# Substitutions in a nanobody against a bacterial DUF3368 protein

The target was a bacterial DUF3368 domain-containing protein.

Target sequence: MPNPQVIVNTSPLLYLHQVGYLELLQRLYSQILTPPAVIEELAIGKNQGIDVPNIQAIEWISITLVKSVSLIPAIIDLGQGEAEVLALGLENPDSLLIFDDQLARRIADLYRLKYSGTLGVLVKAKQQGYLSSVAPVIAKLRHQGMWLTDKVVNDVLRLAGE

Starting nanobody, numbered sequentially along the chain: QLQLVESGGGLVQAGGSLRLSCTASGFGYLMGWFRQGPGKEREFVASIYVISGITYYADSVKGRFTISRDNAKNTLYLQMNSLKSEDTAVYYCAALVLRIGGGFSSTEYWGKGTRVTVSS

The two are predicted to dock like this:
């Protein structure tokens, strides 16, 4: 089957970069899309001293604007990156959205949009043979400050067959 | 506390041009223009991300309006060309400000508006 459009938010780009596995997105999906809000959020993080990827220099990442600005949700506690990713998902209903935010995931569920997250990328990468084990990468993610409960970690390890 | 002051509104003939300015007292990460015509709801016109410079436009103004900024003056502009009577409105400057304390969240700030009247 042809690869679906894959639209990635700030958090997965940031965390995968910080643990040295940003290239898994290329290996899994060949090309990914990200909206302007993500570029701005990464730039803000860089100005605060956070180690962020320079995604504008990465040729397999395309910056994609929302065409129907009215689709961008204005919801309290939803970040602008999540809002623009969801809007792109509504414009491209067969796409895969990659974000970690729980509110964004609930909204995607309401609209029957497909989504995954940072840990889902790792599991998929192992299933495709691009990653030998997810457990040590998850440990690095927690060390970098990604908030993961033991239940979530154990569920992900089970899905990965570890 | 962010304060936004619009200027540059006035009376202009259809087909003419006008430039609006918005001076901000502080920083937002997303700046924009909205407008409210007589008897209508406030509608989005244009926005710009402050660091990247990437812009969005409403379909009704694409190709006629240009949003821009001067970082040194912390000033937002809206260049309005080929004006139509339908562009008659009060134009509002708006800003989103990134909040500290987890994730990316924002607070909206609005100016008081500047009136644009386009006569035929």
């Amino acid at each position: 089957m042809p690869n679906p459009q894959v639209i990635v938010n700030t958090s997965p780009l940031l965390y995968l970069h910080q643990v040295g596995y940003l290239e898994l997105l290329q290996r899994l999906y060949s090309q990914i899309l990200t909206p302007p809000a993500v570029i701005e959020e990464l730039a803000i993080g860089k100005n605060q001293g956070i180690d962020v990827p320079n995604i504008q220099a990465i040729e397999w990442i395309s910056i994609t604007l929302v065409k129907s600005v009215s689709l961008i949700p204005a919801i309290i506690d939803l970040g602008q990156g999540e809002a623009e990713v969801l809007a792109l998902g509504l414009e491209n209903p067969d796409s895969l959205l990659i974000f970690d935010d729980q509110l964004a995931r609930r909204i995607a569920d309401l609209y029957r949009l497909k989504y995954s997250g940072t840990l889902g990328v790792l599991v998929k990468a192992k299933q495709q043979g691009y990653l030998s084990s997810v457990a040590p990468v998850i440990a690095k993610l927690r060390h970098q400050g990604m908030w993961l409960t033991d239940k979530v970690v154990n569920d992900v390890l089970r899905l990965a067959g570890e | 506390q962010l304060q936004l002051v619009e200027s540059g509104g006035g009376l202009v003939q259809a087909g003419g041009s006008l430039r609006l300015s918005c001076t901000a007292s502080g920083f937002g990460y997303l700046m924009g223009w909205f407008r409210q015509g007589p008897g209508k709801e406030r509608e989005f016109v244009a926005s710009i991300y402050v660091i990247s410079g990437i812009t969005y436009y409403a379909d009704s103004v694409k190709g006629r309006f240009t949003i821009s900024r001067d970082n040194a003056k912390n000033t937002l502009y809206l260049q309005m060309n080929s004006l139509k009577s339908e562009d008659t409105a009060v134009y509002y400057c708006a800003a989103l400000v990134l909040r500290i304390g987890g994730g990316f969240s924002s607070t909206e700030y609005w100016g008081k508006g500047t009136r644009v009247t386009v006569s035929s």

The structures and binding outcomes described here were all computed, not measured.

## L30->N/Y56->F/L98->F

L30->N/Y56->F/L98->F was predicted to be highly unfavorable for binding. In the starting binder, Y56 lay against target P36, L65, V66, V69 and E84, and hydrogen-bonded to E84 and the V66 backbone. Binder L98 rested on target I44, while L30 only grazed target Q80. Phenylalanine lacks tyrosine's hydrogen-bonding hydroxyl, but the mutant could not be placed reliably on the target, and no single substitution could be blamed. The starting sequence remained the working design.

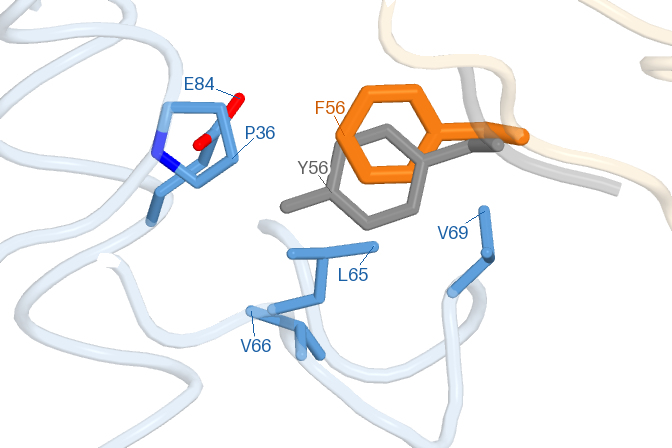
Binder Y56->F with target P36, L65, V66, V69 and E84, with the old side chain gray, the new one orange and target residues blue. Each close-up shows one of several predicted models, with close polar atoms joined by dashes; the text goes by what most predictions agree on, which may be fewer bonds.

## S52->N/Y56->I

For the binder carrying S52->N/Y56->I, predicted association was strongly disfavored relative to the working design. Binder S52 had hydrogen-bonded to target E40 through both backbone and side chain. Asparagine may have fitted that arrangement poorly, and isoleucine offered neither the ring nor the hydroxyl of binder Y56. With no dependable model of the complex, both explanations stayed tentative, and the mutant was dropped.

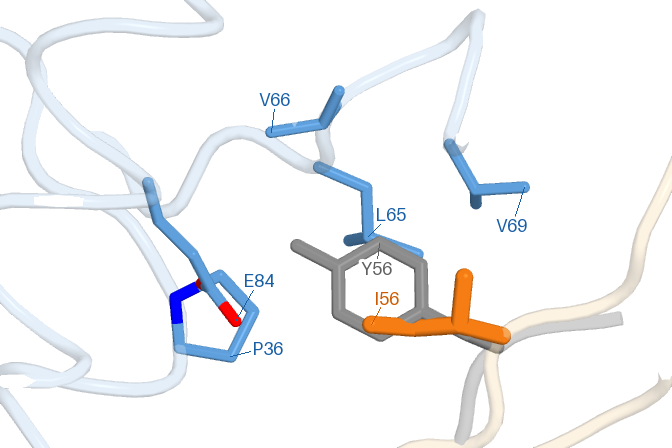
Binder Y56->I with target P36, L65, V66, V69 and E84.

## V50->A/T55->F/L98->F

In the computational screen, V50->A/T55->F/L98->F was predicted to weaken binding greatly. Binder V50 had made a backbone hydrogen bond to target E40, T55 had brushed target L65, and L98 had leaned on target I44. Two new aromatic rings may have been hard to accommodate, but no reliable bound arrangement emerged to show this. None of the substitutions was kept.

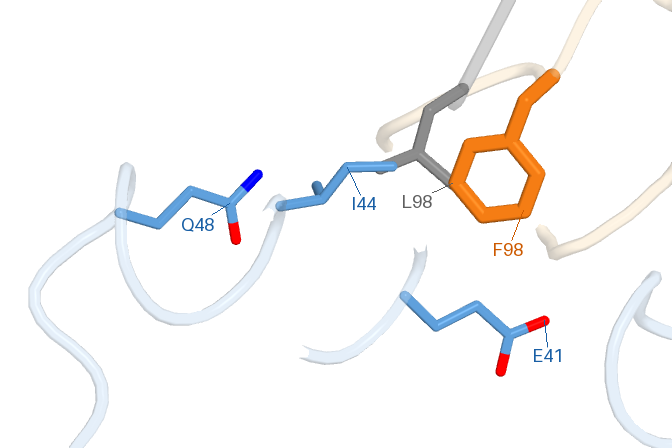
Binder L98->F with target E41, I44 and Q48.

## Y29->M/I100->N

Y29->M/I100->N was computed to be favorable for binding and became the working design. Binder M29 kept the tyrosine's contacts with target E40, I44 and Q80 and added E41, perhaps because a flexible chain could follow the helix surface more closely. Neither residue at binder position 100 touched the target consistently. Elsewhere, binder Y49 gained a hydrogen bond to target Q80, and binder I54 reached target I39. The contacts pointed toward methionine, although it was not tested alone.

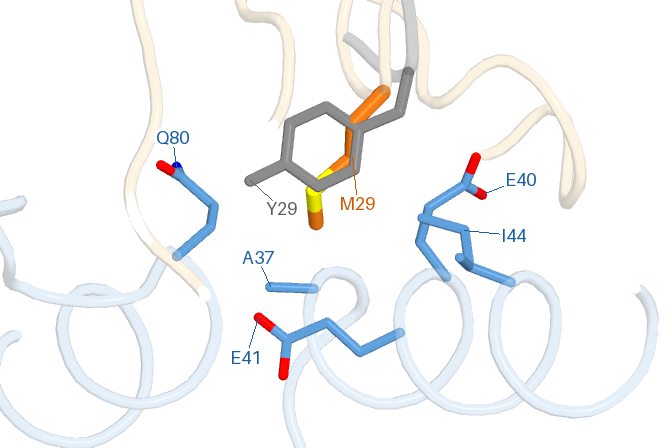
Binder Y29->M with target A37, E40, E41, I44 and Q80.

## L96->R

With L96->R, modelled association was on par with the working design. Binder L96 had scarcely reached target Q80, whereas the longer arginine hydrogen-bonded to it, and binder F104 picked up target T10. The cost of ordering a flexible, charged side chain may have offset the new bond. Leucine stayed in place.

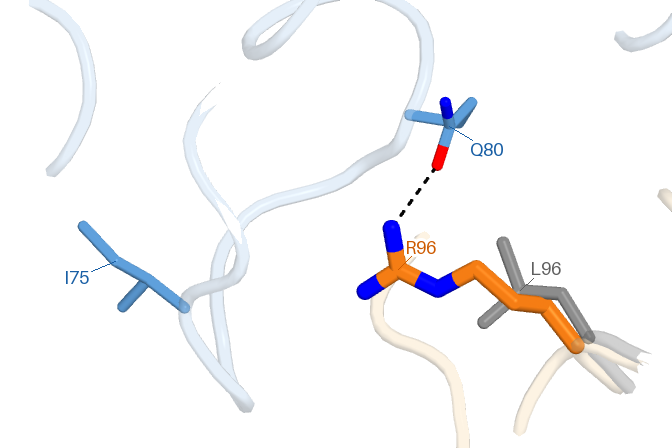
Binder L96->R with target I75 and Q80.

## M29->T/Y56->W

M29->T/Y56->W was predicted to weaken binding severely and was discarded. Threonine was probably too short to span target E40, E41, I44 and Q80 as binder M29 had. Tryptophan kept binder position 56 aromatic, but added bulk and lacked the hydroxyl for bonding to target V66 and E84. The mutant had no trustworthy placement on the target, and the two effects could not be separated.

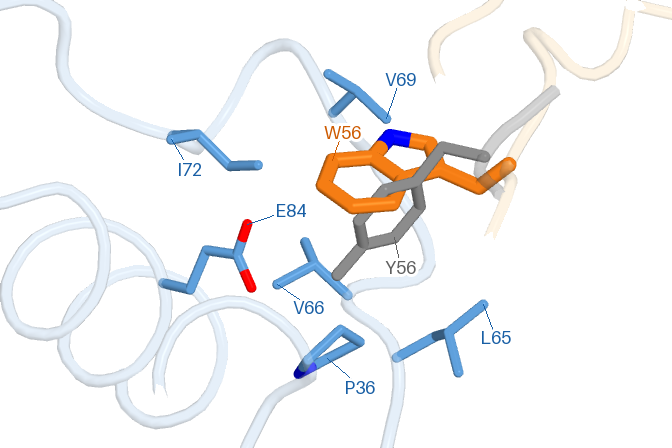
Binder Y56->W with target P36, L65, V66, V69, I72 and E84.

## Y56->F

Y56->F alone was unfavorable for predicted binding. Binder F56 still lay against target P36, L65 and V69, but lost both hydrogen bonds and the packing with V66 and E84. Binder I54 also parted from target I39. Because the two side chains differ only by a hydroxyl, this was a clean test of that group, and it suggested that this largely nonpolar patch also needed its polar atoms satisfied. Tyrosine was retained.

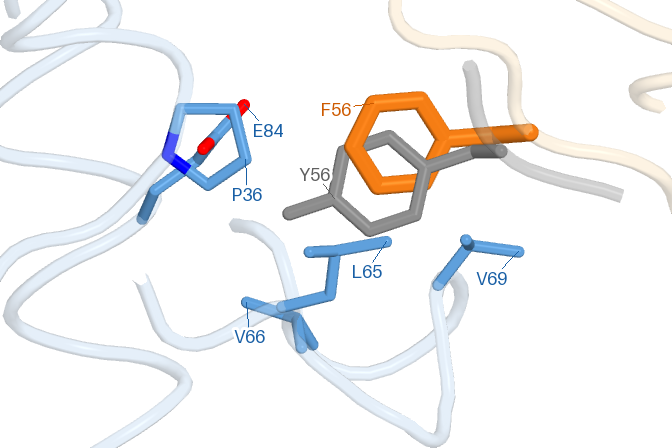
Binder Y56->F with target P36, L65, V66, V69 and E84.

## N100->V/S106->Q

For the binder carrying N100->V/S106->Q, predicted association was favored over the working design. Neither old residue had engaged the target steadily. Binder V100 now set its nonpolar side chain against target Q48 and I50, while the longer Q106 reached target G79 and hydrogen-bonded to the backbone of L78 and Q80. Both plausibly helped by widening the interface, and both were carried forward.

Other contacts shifted too. Binder L30, I54 and L98 gained target Q80, L65 and E41, respectively. Binder M29 left target E41, I54 left target I39, and Y49 lost its bond to target Q80.

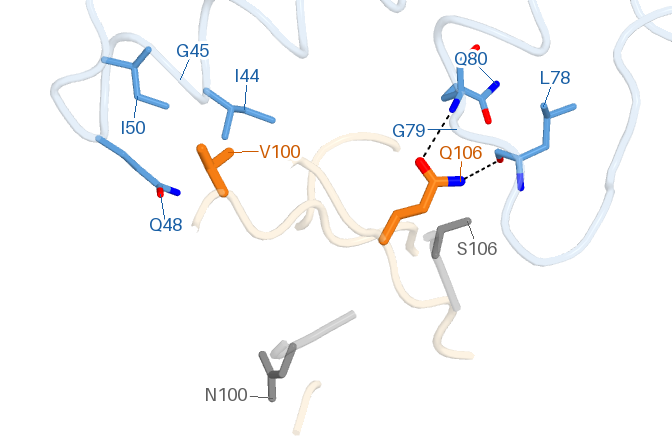
Binder S106->Q and N100->V with target I44, G45, Q48, I50, L78, G79 and Q80.

## G28->T

G28->T was predicted to strengthen binding and joined the working design. Neither glycine nor threonine held a lasting contact with the target, so direct contacts did not explain the gain. Binder F27 newly met target I44 and Y49 regained its bond to target Q80, while binder M29 lost touch with that glutamine. Replacing a flexible glycine may have steadied the loop and positioned its neighbors.

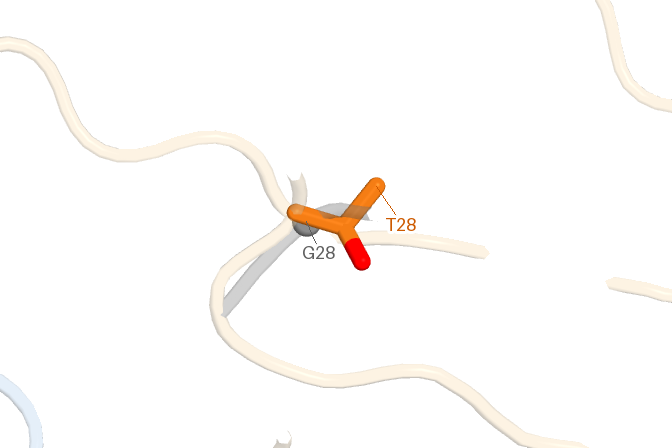
Binder G28->T, with no target residue near enough to be drawn.

## V50->T/L96->R/E108->V

V50->T/L96->R/E108->V was modelled as favorable for binding, and all three substitutions were kept. Binder T50 preserved the backbone bond to target E40, and position 108 had no steady contact before or after. Where binder L96 had only rested against target Q80, R96 also hydrogen-bonded to it and to the L78 backbone.

Binder M29, V100 and F104 gained target Q80, I44 and G45, respectively. Binder Q106 gave up its bond to target L78, and Y49 lost its bond to target Q80 and its packing against E84. Since arginine alone had been neutral earlier, the gain may have depended on its altered surroundings or on the other two substitutions.

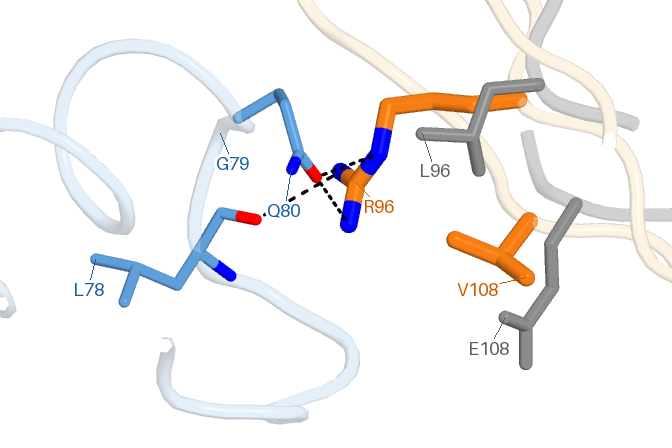
Binder L96->R and E108->V with target L78, G79 and Q80.

## V100->I/Q106->N

With V100->I/Q106->N, computed association was disfavored relative to the working design, which stayed unchanged. Binder I100 kept target I44 and I50 but, despite being larger, lost Q48. Binder N106 held on to target G79 and the Q80 backbone, yet lacked the hydrogen bond that Q106 had by then formed with target E41. Binder F104 also traded target G45 for T10. Either substitution could have contributed.

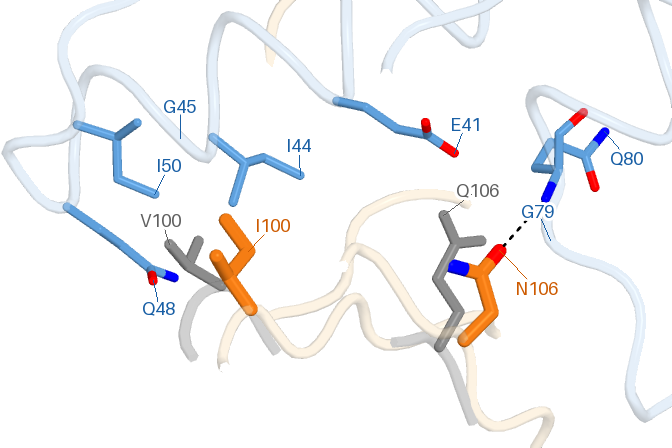
Binder V100->I and Q106->N with target E41, I44, G45, Q48, I50, G79 and Q80.

## Q106->N

Q106->N by itself was predicted to weaken binding. The contacts with target G79 and the Q80 backbone again survived while the bond to E41 disappeared, and binder V100 slipped off target I44. Asparagine carries the same amide as glutamine on a chain one carbon shorter, so it probably could not bridge both parts of the target. Glutamine was retained.

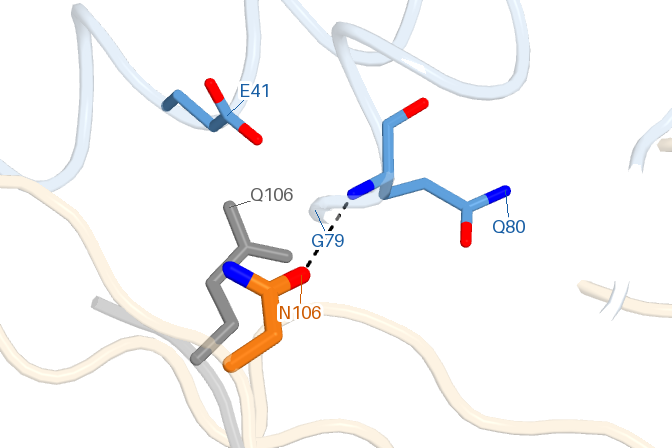
Binder Q106->N with target E41, G79 and Q80.

## I51->S

I51->S was computed to be unfavorable for binding and was not adopted. Binder I51 had covered target E40, A43 and I44. Serine kept the backbone bond to E40 and added a side-chain bond, but surrendered that packing. Binder S52 also lost its side-chain bond to target E40, although M29 regained target E41. The mutant apparently just moved a hydrogen bond between neighbors while uncovering a nonpolar stretch of helix.

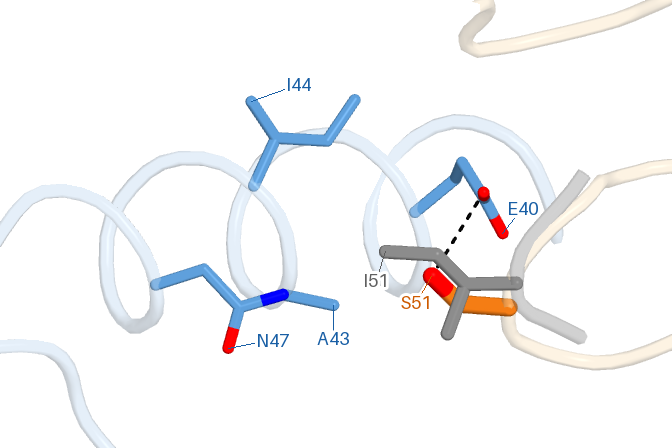
Binder I51->S with target E40, A43, I44 and N47.

## T50->Y/L98->K

For the binder carrying T50->Y/L98->K, predicted association fell far below that of the working design. Binder Y50 maintained the backbone bond to target E40, but K98 lost the leucine's hold on target E41 and I44. Binder V100 also came away from target I44, Q48 and I50. Although lysine might seem a natural partner for E41, losing leucine's nonpolar packing may have loosened the whole loop. The bulky tyrosine could also have contributed, and neither substitution was kept.

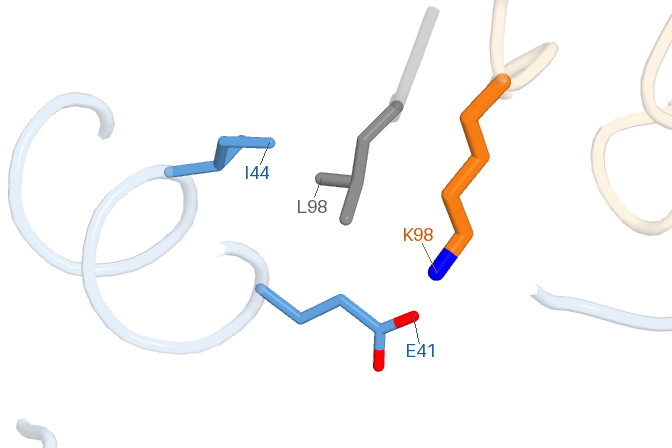
Binder L98->K with target E41 and I44.

## T50->N/Y56->V

T50->N/Y56->V was predicted to weaken binding sharply and was set aside. Binder N50 still made the backbone bond to target E40. Binder V56, however, only grazed target V69, losing the tyrosine's packing with L65, V66 and E84 and both hydrogen bonds. Binder Y49 also lost target Q80. Removing ring and hydroxyl together plausibly cost more than removing the hydroxyl alone, though an effect of N50 could not be excluded.

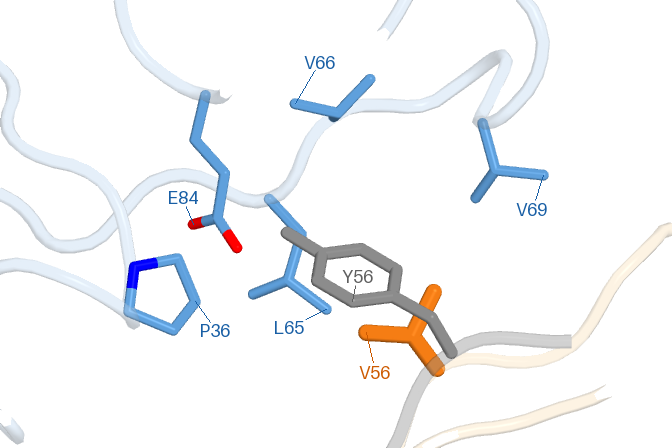
Binder Y56->V with target P36, L65, V66, V69 and E84.

## Y49->R

Y49->R was highly unfavorable for predicted binding, so tyrosine stayed. Binder Y49 had sat among target P36, A37, E40 and Q80 and hydrogen-bonded to E84. With arginine, no convincing complex was obtained. The two nearby target glutamates might have welcomed a positive charge, but the site seemed to depend more on the shape of a flat ring with a polar tip.

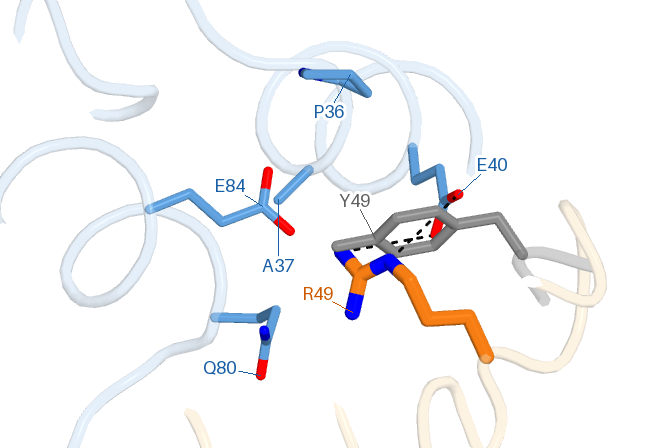
Binder Y49->R with target P36, A37, E40, Q80 and E84.

## V108->A

With V108->A, expected association was about level with the working design. Neither side chain at binder position 108 made a persistent target contact, so trimming it probably removed little that the interface used. Valine was kept.

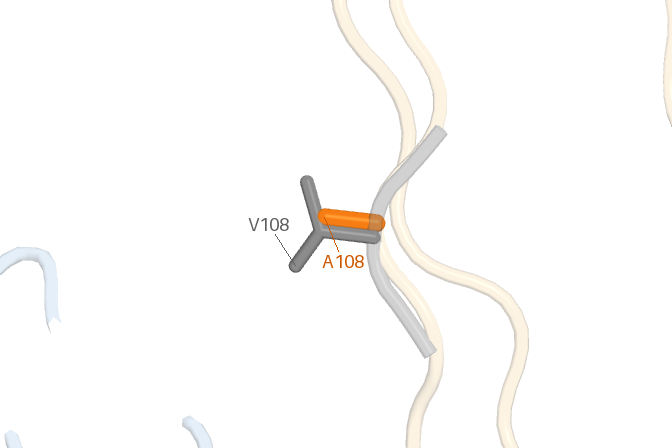
Binder V108->A, with no target residue near enough to be drawn.

## The final design and what the target favored

The best design was the one reached with V50->T/L96->R/E108->V. Relative to the start it carried G28->T/Y29->M/V50->T/L96->R/I100->V/S106->Q/E108->V, and it was predicted to bind far better, with a confidently modelled interface.

Final sequence: QLQLVESGGGLVQAGGSLRLSCTASGFTMLMGWFRQGPGKEREFVASIYTISGITYYADSVKGRFTISRDNAKNTLYLQMNSLKSEDTAVYYCAARVLRVGGGFSQTVYWGKGTRVTVSS

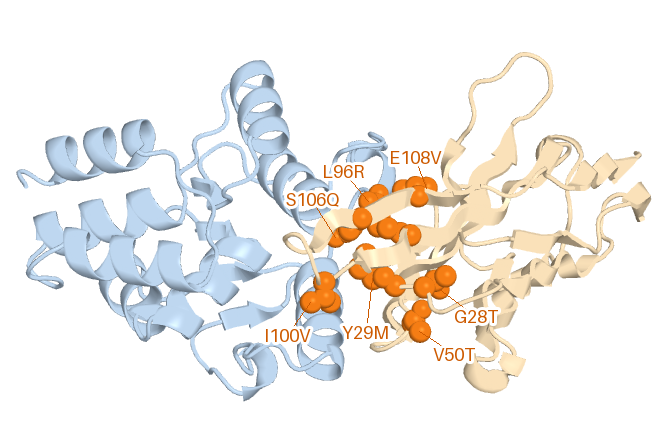
The final complex, with the target pale blue, the binder pale orange and side chains that differ from the start as orange spheres.

The predictions favored a core of two binder tyrosines, Y49 and Y56, each laying its ring against the target and hydrogen-bonding to target E84. Between them, the backbone of binder residues 50 to 52 held target E40, helped by the small hydroxyl side chain of S52. Around target I44, the favored binder residues were nonpolar: I51 had the clearest support, while M29, L98 and V100 were tested only in combinations.

Near target L78 to Q80, the predictions favored long polar side chains, especially binder Q106, which also reached target E41. Binder R96 bonded there too, without showing a benefit alone. Away from direct contact, threonine was preferred to glycine at binder position 28, and position 108 accepted valine or alanine.

The predictions argued against replacing either core tyrosine, shortening binder Q106, or making binder position 51, and probably 98, polar. An added hydrogen bond or a complementary charge did not appear to compensate for lost packing.